# Changing a minibinder against GrpE

The target is protein GrpE from Lachnospiraceae, possibly a single domain of it: MKKKKTTMFDMGARSMAEKLLPVVDNFERAMLAAPADGEGKAFAEGITMIYNQMTKTLEDLGVKAIDCVGKEFDPNFHNAVMHIEDENLGENVVAEELLKGYMYKDTVLRHSMVKVAN

The starting binder has 71 residues: SEMKKQLAKLFEIYLEAKKMAGEEDSEEVKEVEKEYEKAKKEGPDAAFIAMMKMALKILELYKKLKKKAEQ

The site is helical and largely nonpolar. Binder helix 3 runs from target Phe43 and Phe27, past Met54 and Met16, to Phe9 and Leu61. Binder helix 1 lies against target Lys19, Val23 and Asn26.

All structures here are computed, and every verdict on binding is a prediction drawn from a modeled interface, not a measurement. Each mutant carries changes to the binder and is compared with the reference, the best design so far, initially the starting binder.

## Valine in place of Leu59, arginine in place of Tyr62

Leu59 touches target Met16, Leu20, Met54, Thr57 and Leu58, while Tyr62 covers target Phe9, Gly12, Ala13, Met16 and Leu61. What follows from shortening one and charging the other?

Result: Predicted binding is far weaker, with no reliable placement of the binder. Arginine probably suits the ring's nonpolar patch poorly, although this mutant cannot separate the changes.

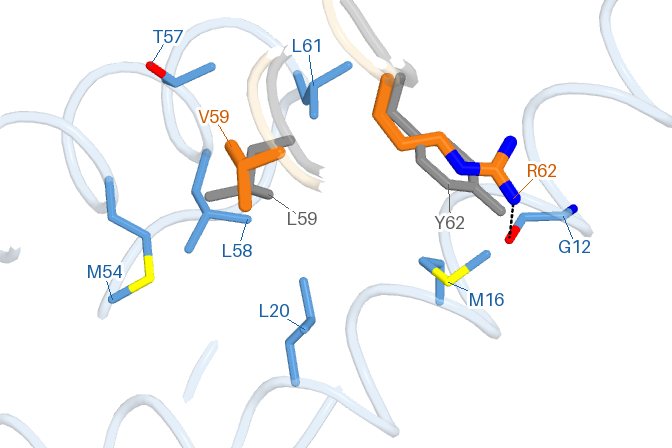
Arginine in place of Tyr62 and valine in place of Leu59 (old side chains gray, new orange), with target Met16, Met54 and Leu61 (blue). Each close-up shows one of several predicted models, with close polar atoms joined by dashes; the text counts only contacts that most of the models share.

## Valine in place of Leu10, tryptophan in place of Tyr62

Leu10 rests on target Val23, and Tyr62 lies over target Gly12 and Ala13. How does a smaller side chain at 10 fare alongside a larger ring at 62?

Result: The pair is predicted to impair binding greatly. Val10 keeps target Val23, and binder Ile13 gains target Leu20. Trp62 reaches target Ala17 and Val63 but leaves Gly12, while binder Leu56 and Leu59 lose target Met54 and Met16, respectively. The larger ring may displace helix 3.

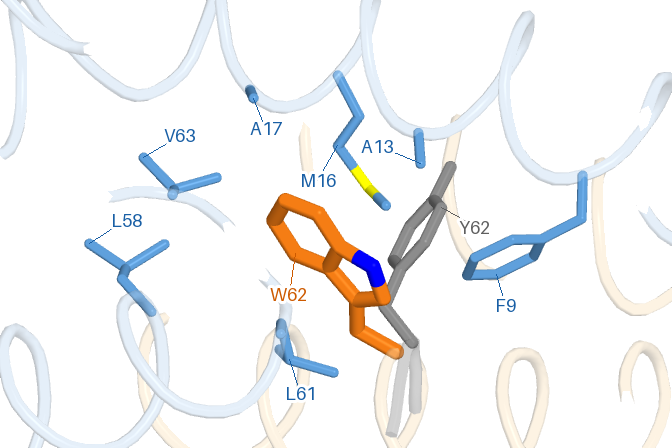
Tryptophan in place of Tyr62, with target Phe9, Met16, Ala17 and Val63.

## Phenylalanine in place of Leu56, glutamine in place of Lys63

Leu56 contacts target Ile50, Gln53 and Met54. Lys63 touches target Thr57 and Leu61 and forms a salt bridge with Asp60. What happens with a ring added and a charge removed?

Result: The changes are expected to reduce affinity. Gln63 makes a hydrogen bond where the salt bridge was, and neither Phe56 nor binder Ala55 retains target Met54. Either the lost charge pairing or the poorer packing could be responsible.

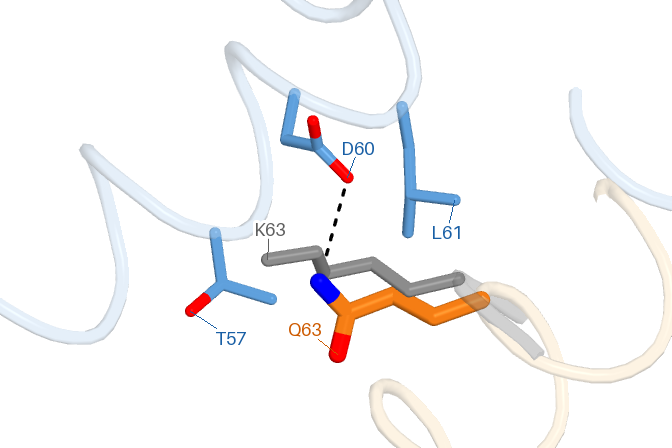
Glutamine in place of Lys63, with target Thr57, Asp60 and Leu61.

## Alanine in place of Leu10, serine in place of Ala55

Leu10 meets target Val23, and Ala55 sits against target Phe27 and Met54. Does trimming the first and adding a hydroxyl to the second matter?

Result: The mutant is predicted to be roughly neutral, and the reference stays. Ala10 has no stable contact, Ser55 keeps only target Met54, and the salt bridge to target Asp60 disappears. Binder Met51 picks up target Val23, perhaps compensating in part.

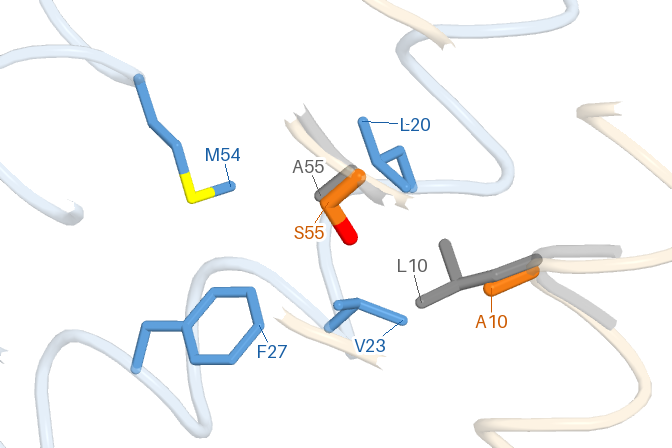
Serine in place of Ala55 and alanine in place of Leu10, with target Val23, Phe27 and Met54.

## Aspartate in place of Ala55, glutamate in place of Leu59

Both original residues touch target Met54, with Ala55 also against target Phe27 and Leu59 against target Leu20 and Leu58. How does this surface respond to carboxylates?

Result: The pair is predicted to be strongly deleterious, and no convincing complex emerges. Burying charges among nonpolar side chains probably costs them their hydration without supplying partners.

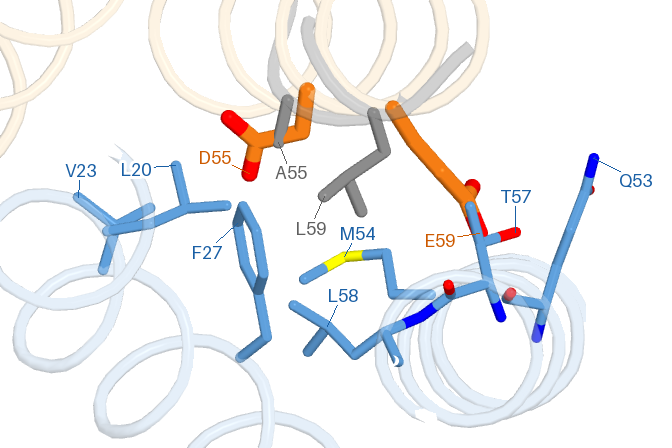
Glutamate in place of Leu59 and aspartate in place of Ala55, overlaid on the reference pose, with target Leu20, Phe27 and Met54.

## Valine in place of Leu10, methionine in place of Ile49

Leu10 contacts target Val23, and Ile49 contacts target Phe43. What comes of reshaping both while keeping them nonpolar?

Result: The changes are predicted to improve binding, and this mutant becomes the reference. Both positions keep their partners. Binder Ile13 and Ile58 gain target Leu20, and binder Phe48 gains target Asn26, although binder Ala55 loses target Met54. The helices may settle more snugly, but neither change alone can be credited.

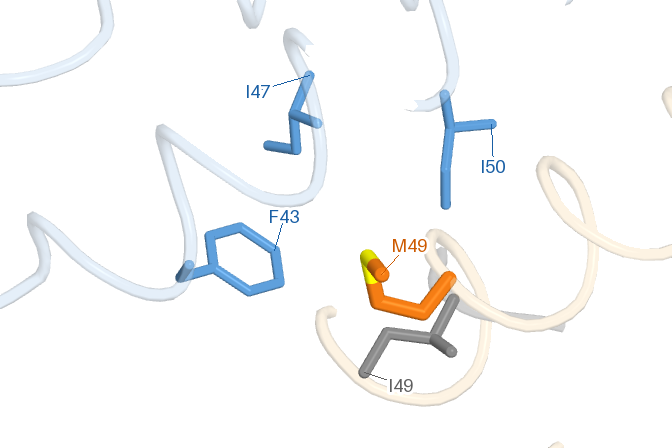
Methionine in place of Ile49, with target Phe43, Ile47 and Ile50.

## Aspartate in place of Ala55, asparagine in place of Lys66

Ala55 now grazes target Phe27. Lys66 lies along target Phe9 and Leu61 and hydrogen-bonds to the backbone of Asp60. What do an acid and a short amide do here?

Result: Predicted binding is much weaker, and the binder's position is uncertain. Aspartate again plausibly puts charge against a nonpolar surface, and asparagine may be too short to replace lysine's contacts.

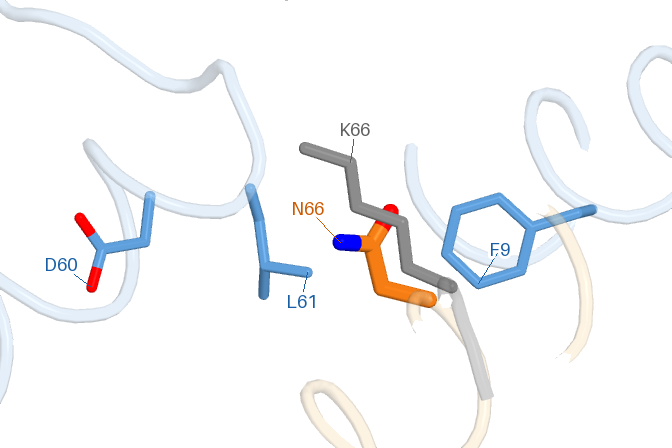
Asparagine in place of Lys66, with target Phe9, Asp60 and Leu61.

## Tryptophan in place of both Phe48 and Lys66

Phe48 touches target Asn26, Phe27, Ala30 and Ile47. Toward the other end of helix 3, Lys66 meets target Phe9, Asp60 and Leu61. What is the effect of a large ring at each spot?

Result: The pair is expected to hurt badly, leaving no dependable model of the complex. Crowding or loss of the lysine's hydrogen bond could explain it.

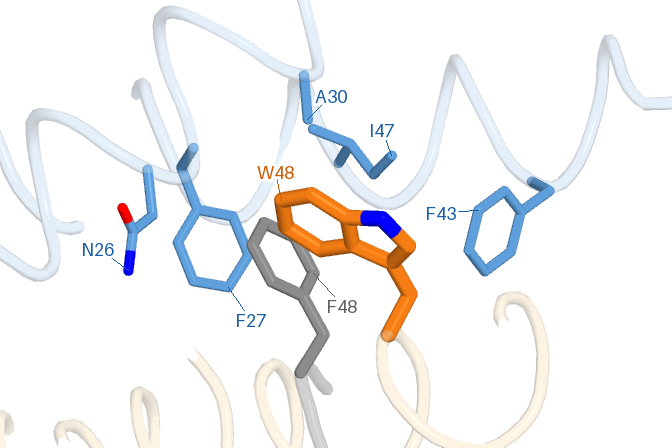
Tryptophan in place of Phe48, with target Asn26, Phe27, Ala30 and Ile47.

## Leucine in place of Gln6, arginine in place of Phe48

Gln6 touches target Val23 and hydrogen-bonds to Asn26, while Phe48 spans target Asn26, Phe27, Ala30 and Ile47. What if the polar and nonpolar roles are exchanged?

Result: Predicted binding is about the same, so the reference stands. Leu6 lies against target Pro22 and Asn26. Arg48 keeps target Phe27 and Ala30 and takes over hydrogen bonding to Asn26, which may offset the loss of the ring.

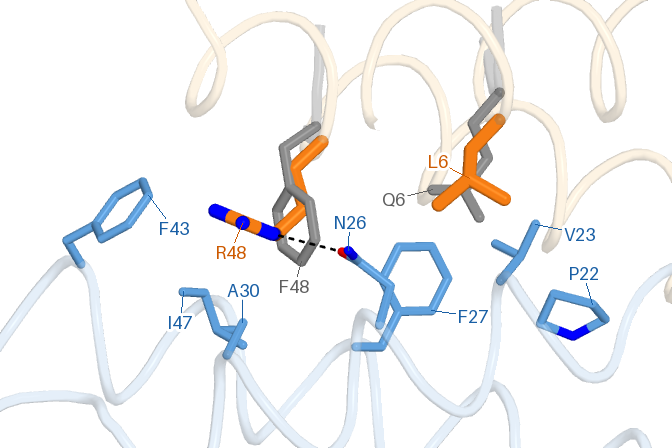
Arginine in place of Phe48 and leucine in place of Gln6, with target Pro22, Asn26 and Phe27.

## Lysine in place of Met52, isoleucine in place of Leu59

Met52 sits among target Phe27, Ile47, Ile50 and Tyr51, and Leu59 among target Met16, Leu20, Met54, Thr57 and Leu58. How do an added charge and a shifted branch fare?

Result: They are expected to reduce affinity sharply, and no clear binding arrangement is found. Lysine in a hydrophobic cluster is the likelier cause, though isoleucine may contribute.

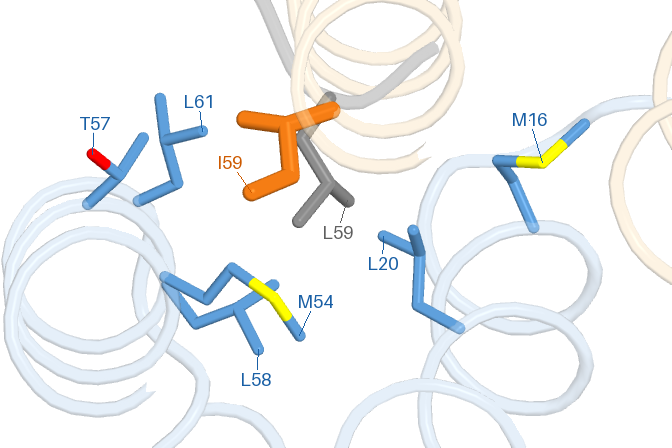
Isoleucine in place of Leu59, with target Met16, Leu20, Met54 and Leu58.

## Lysine in place of Met20, valine in place of Leu59

Met20 has no lasting contact with the target, whereas Leu59 occupies the patch around target Leu20 and Met54. What does valine do in this pairing?

Result: Predicted binding is stronger, and both changes enter the reference. Val59 gives up target Leu20 but keeps its other partners, and Lys20 brushes target Gly12. Binder Met49 gains target Gly46, and binder Lys53 gains target Ile50, perhaps because helix 3 sits closer. The credit cannot be divided, but valine's acceptability here points to Arg62 as the first mutant's main problem.

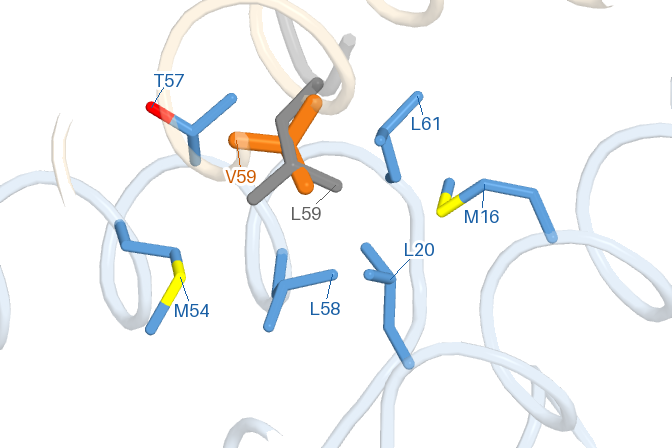
Valine in place of Leu59, with target Met16, Leu20, Met54 and Leu58.

## Lysine in place of Met51, phenylalanine in place of Ala55

Both original residues touch target Phe27, and Met51 also meets target Val23. What happens when an amine and a ring are introduced here?

Result: The mutant is predicted to be highly deleterious. Neither new residue holds a target contact, and binder Val10 moves from target Val23 to Met16 and Leu20. Bulk at 55, charge at 51, or both may force the binder to shift.

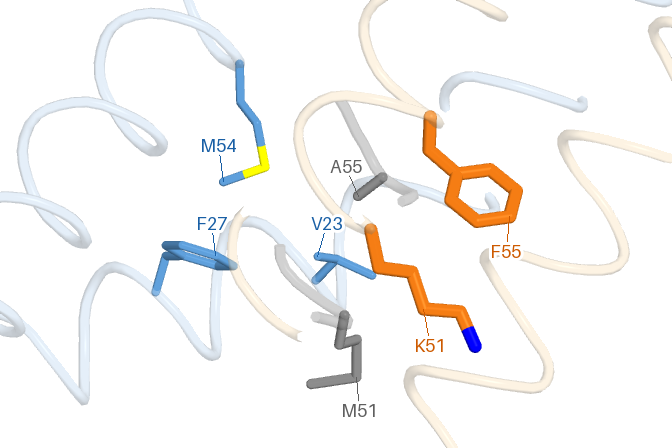
Phenylalanine in place of Ala55 and lysine in place of Met51, with target Val23, Phe27 and Met54.

## Leucine in place of Val10, tyrosine in place of Glu60

Val10 touches target Val23, and Glu60 hydrogen-bonds to target Thr57. How does restoring leucine combine with an aromatic residue at 60?

Result: The combination is expected to hurt. Both keep their partners, but Tyr60 lacks the hydrogen bond. Binder Ile13 loses target Leu20, and binder Glu16 loses its salt bridge to target Lys19, suggesting that helix 1 also fits less well.

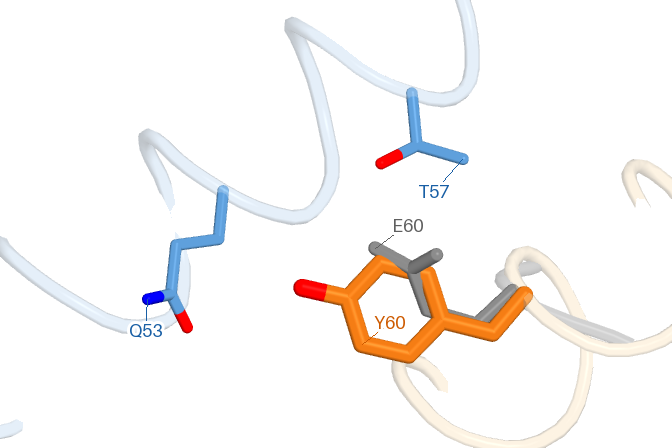
Tyrosine in place of Glu60, with target Gln53 and Thr57.

## Alanine in place of both Lys53 and Glu70

Lys53 leans on target Ile50, while Glu70 only skims target Lys2. Does shortening these charged side chains make a difference?

Result: The changes are predicted to impair binding. Ala70 still skims target Lys2, but Ala53 and binder Leu56 both lose target Ile50, and binder Met52 loses target Tyr51. The hydrocarbon stretch of Lys53 probably supports the local packing.

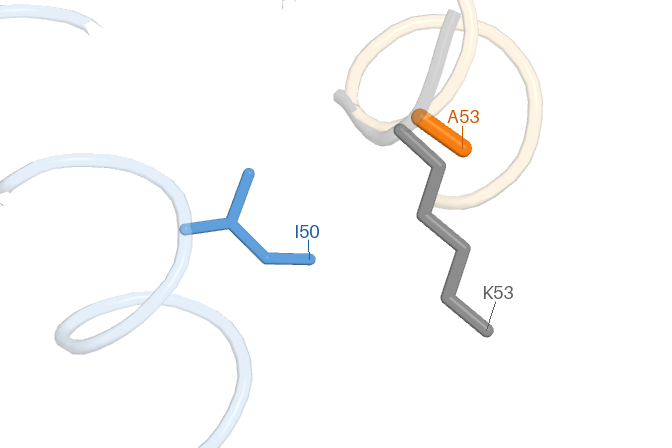
Alanine in place of Lys53, with target Ile50.

## Glutamate in place of Lys9, lysine in place of Asp45

Lys9 makes marginal contact with target Lys19, and Asp45 rests against target Phe43. What does reversing both charges do?

Result: Expected affinity is essentially unchanged, and the reference is kept. Glu9 has no persistent partner, while Lys45 still meets target Phe43. Neither original charge forms a salt bridge with the target, which may explain the tolerance.

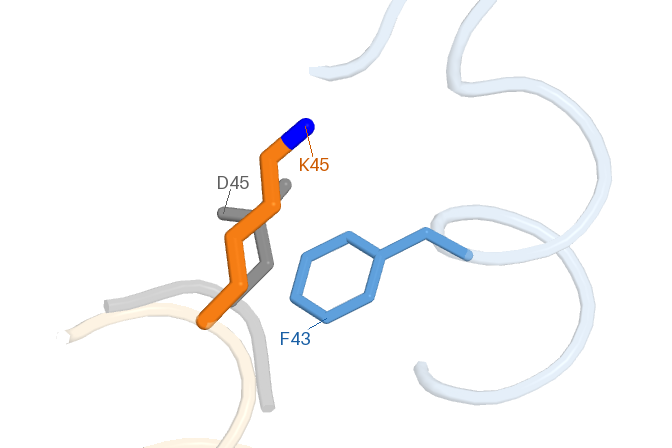
Lysine in place of Asp45, with target Phe43.

## Lysine in place of Ile58, leucine in place of Gln71

Ile58 lies against target Met16 and Leu20, and the terminal Gln71 lightly touches target Lys2 and Lys5. What follows when the first becomes charged and the second nonpolar?

Result: Predicted binding is far weaker, with no trustworthy bound structure. Charge facing target Met16 and Leu20 seems a likelier cause than the change at the tail.

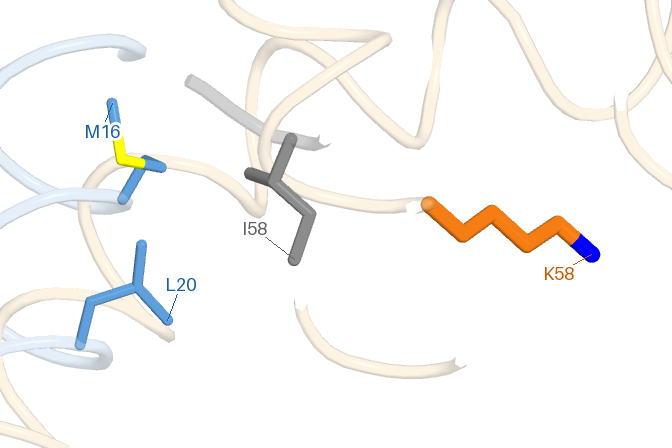
Lysine in place of Ile58, overlaid on the reference pose, with target Met16 and Leu20.

## Methionine in place of Leu56, arginine in place of Glu60

Leu56 contacts target Ile50, Gln53 and Met54, and Glu60 hydrogen-bonds to target Thr57. How do longer, flexible side chains compare?

Result: They are expected to reduce affinity greatly. Met56 trades target Ile50 for Thr57, Arg60 hydrogen-bonds to target Gln53 instead, and binder Lys53 also loses target Ile50. Uncovering that isoleucine may matter, though the contacts do not fully explain so large an effect.

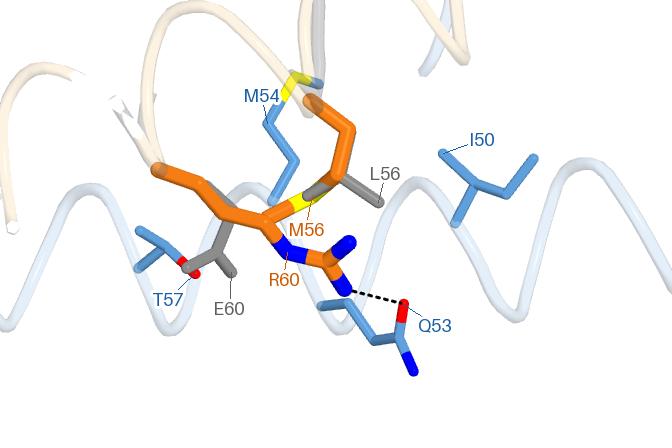
Methionine in place of Leu56 and arginine in place of Glu60, with target Ile50, Gln53, Met54 and Thr57.

## Serine in place of Val10, tyrosine in place of Lys53

Val10 meets target Val23, and Lys53 meets target Ile50. What do a small polar residue and an aromatic one bring?

Result: The pair is predicted to impair binding severely. Ser10 scarcely reaches target Val23, and Tyr53 holds no contact. Binder Ile13, Val59 and Tyr62 lose target Leu20, Met54 and Phe9, respectively. Since an earlier mutant tolerates Ala10, lost bulk at 10 is probably not the whole explanation.

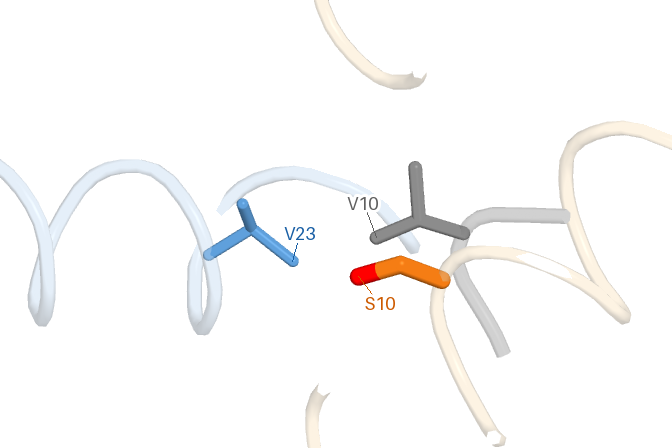
Serine in place of Val10, with target Val23.

## What this target wants from a binder

The best design has valine in place of Leu10, lysine in place of Met20, methionine in place of Ile49 and valine in place of Leu59. Its interface is modeled with confidence, and its predicted binding is far stronger than the starting binder's.

Its sequence is: SEMKKQLAKVFEIYLEAKKKAGEEDSEEVKEVEKEYEKAKKEGPDAAFMAMMKMALKIVELYKKLKKKAEQ

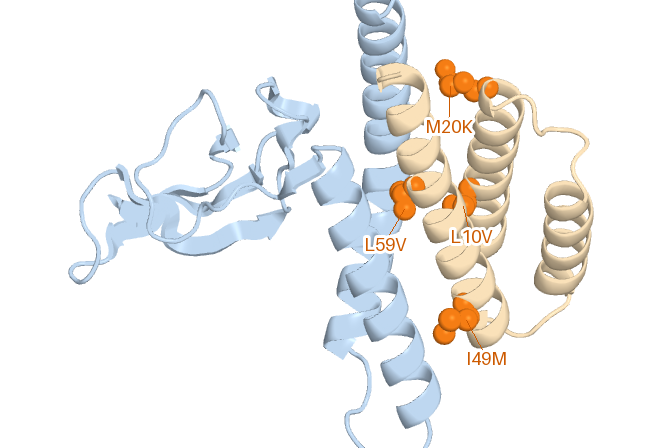
The final complex, with the target pale blue, the binder pale orange and side chains that differ from the start as orange spheres.

The predictions favor a nonpolar stripe along binder helix 3. Met51, Met52 and a small residue at 55 surround target Phe27, and Met49 covers target Phe43. Binder Leu56, Ile58 and Val59 supply aliphatic packing across target Ile50, Met54, Leu20 and Met16, while Tyr62 lays its ring over target Gly12 and Ala13. On helix 1, Val10 and Ile13 extend the packing to target Val23 and Leu20.

Around this stripe, the predictions favor polar partners: binder Gln6 for target Asn26, Glu16 for target Lys19, Glu60 for target Thr57, and Lys63 and Lys66 for target Asp60. Binder Lys53 appears useful for its packing against target Ile50. Binder positions 6, 9, 45 and 48 tolerate quite different chemistry in certain pairings.

Because the changes come in pairs, rules for single positions remain inferences. The predictions argue against charge at binder positions 51, 52, 55, 58, 59 and 62, against new or larger rings at 53, 55, 56, 60 and 62, and against giving up the lysines that reach target Asp60. At the interface, they favor modest reshaping of nonpolar side chains with the surrounding polar contacts preserved.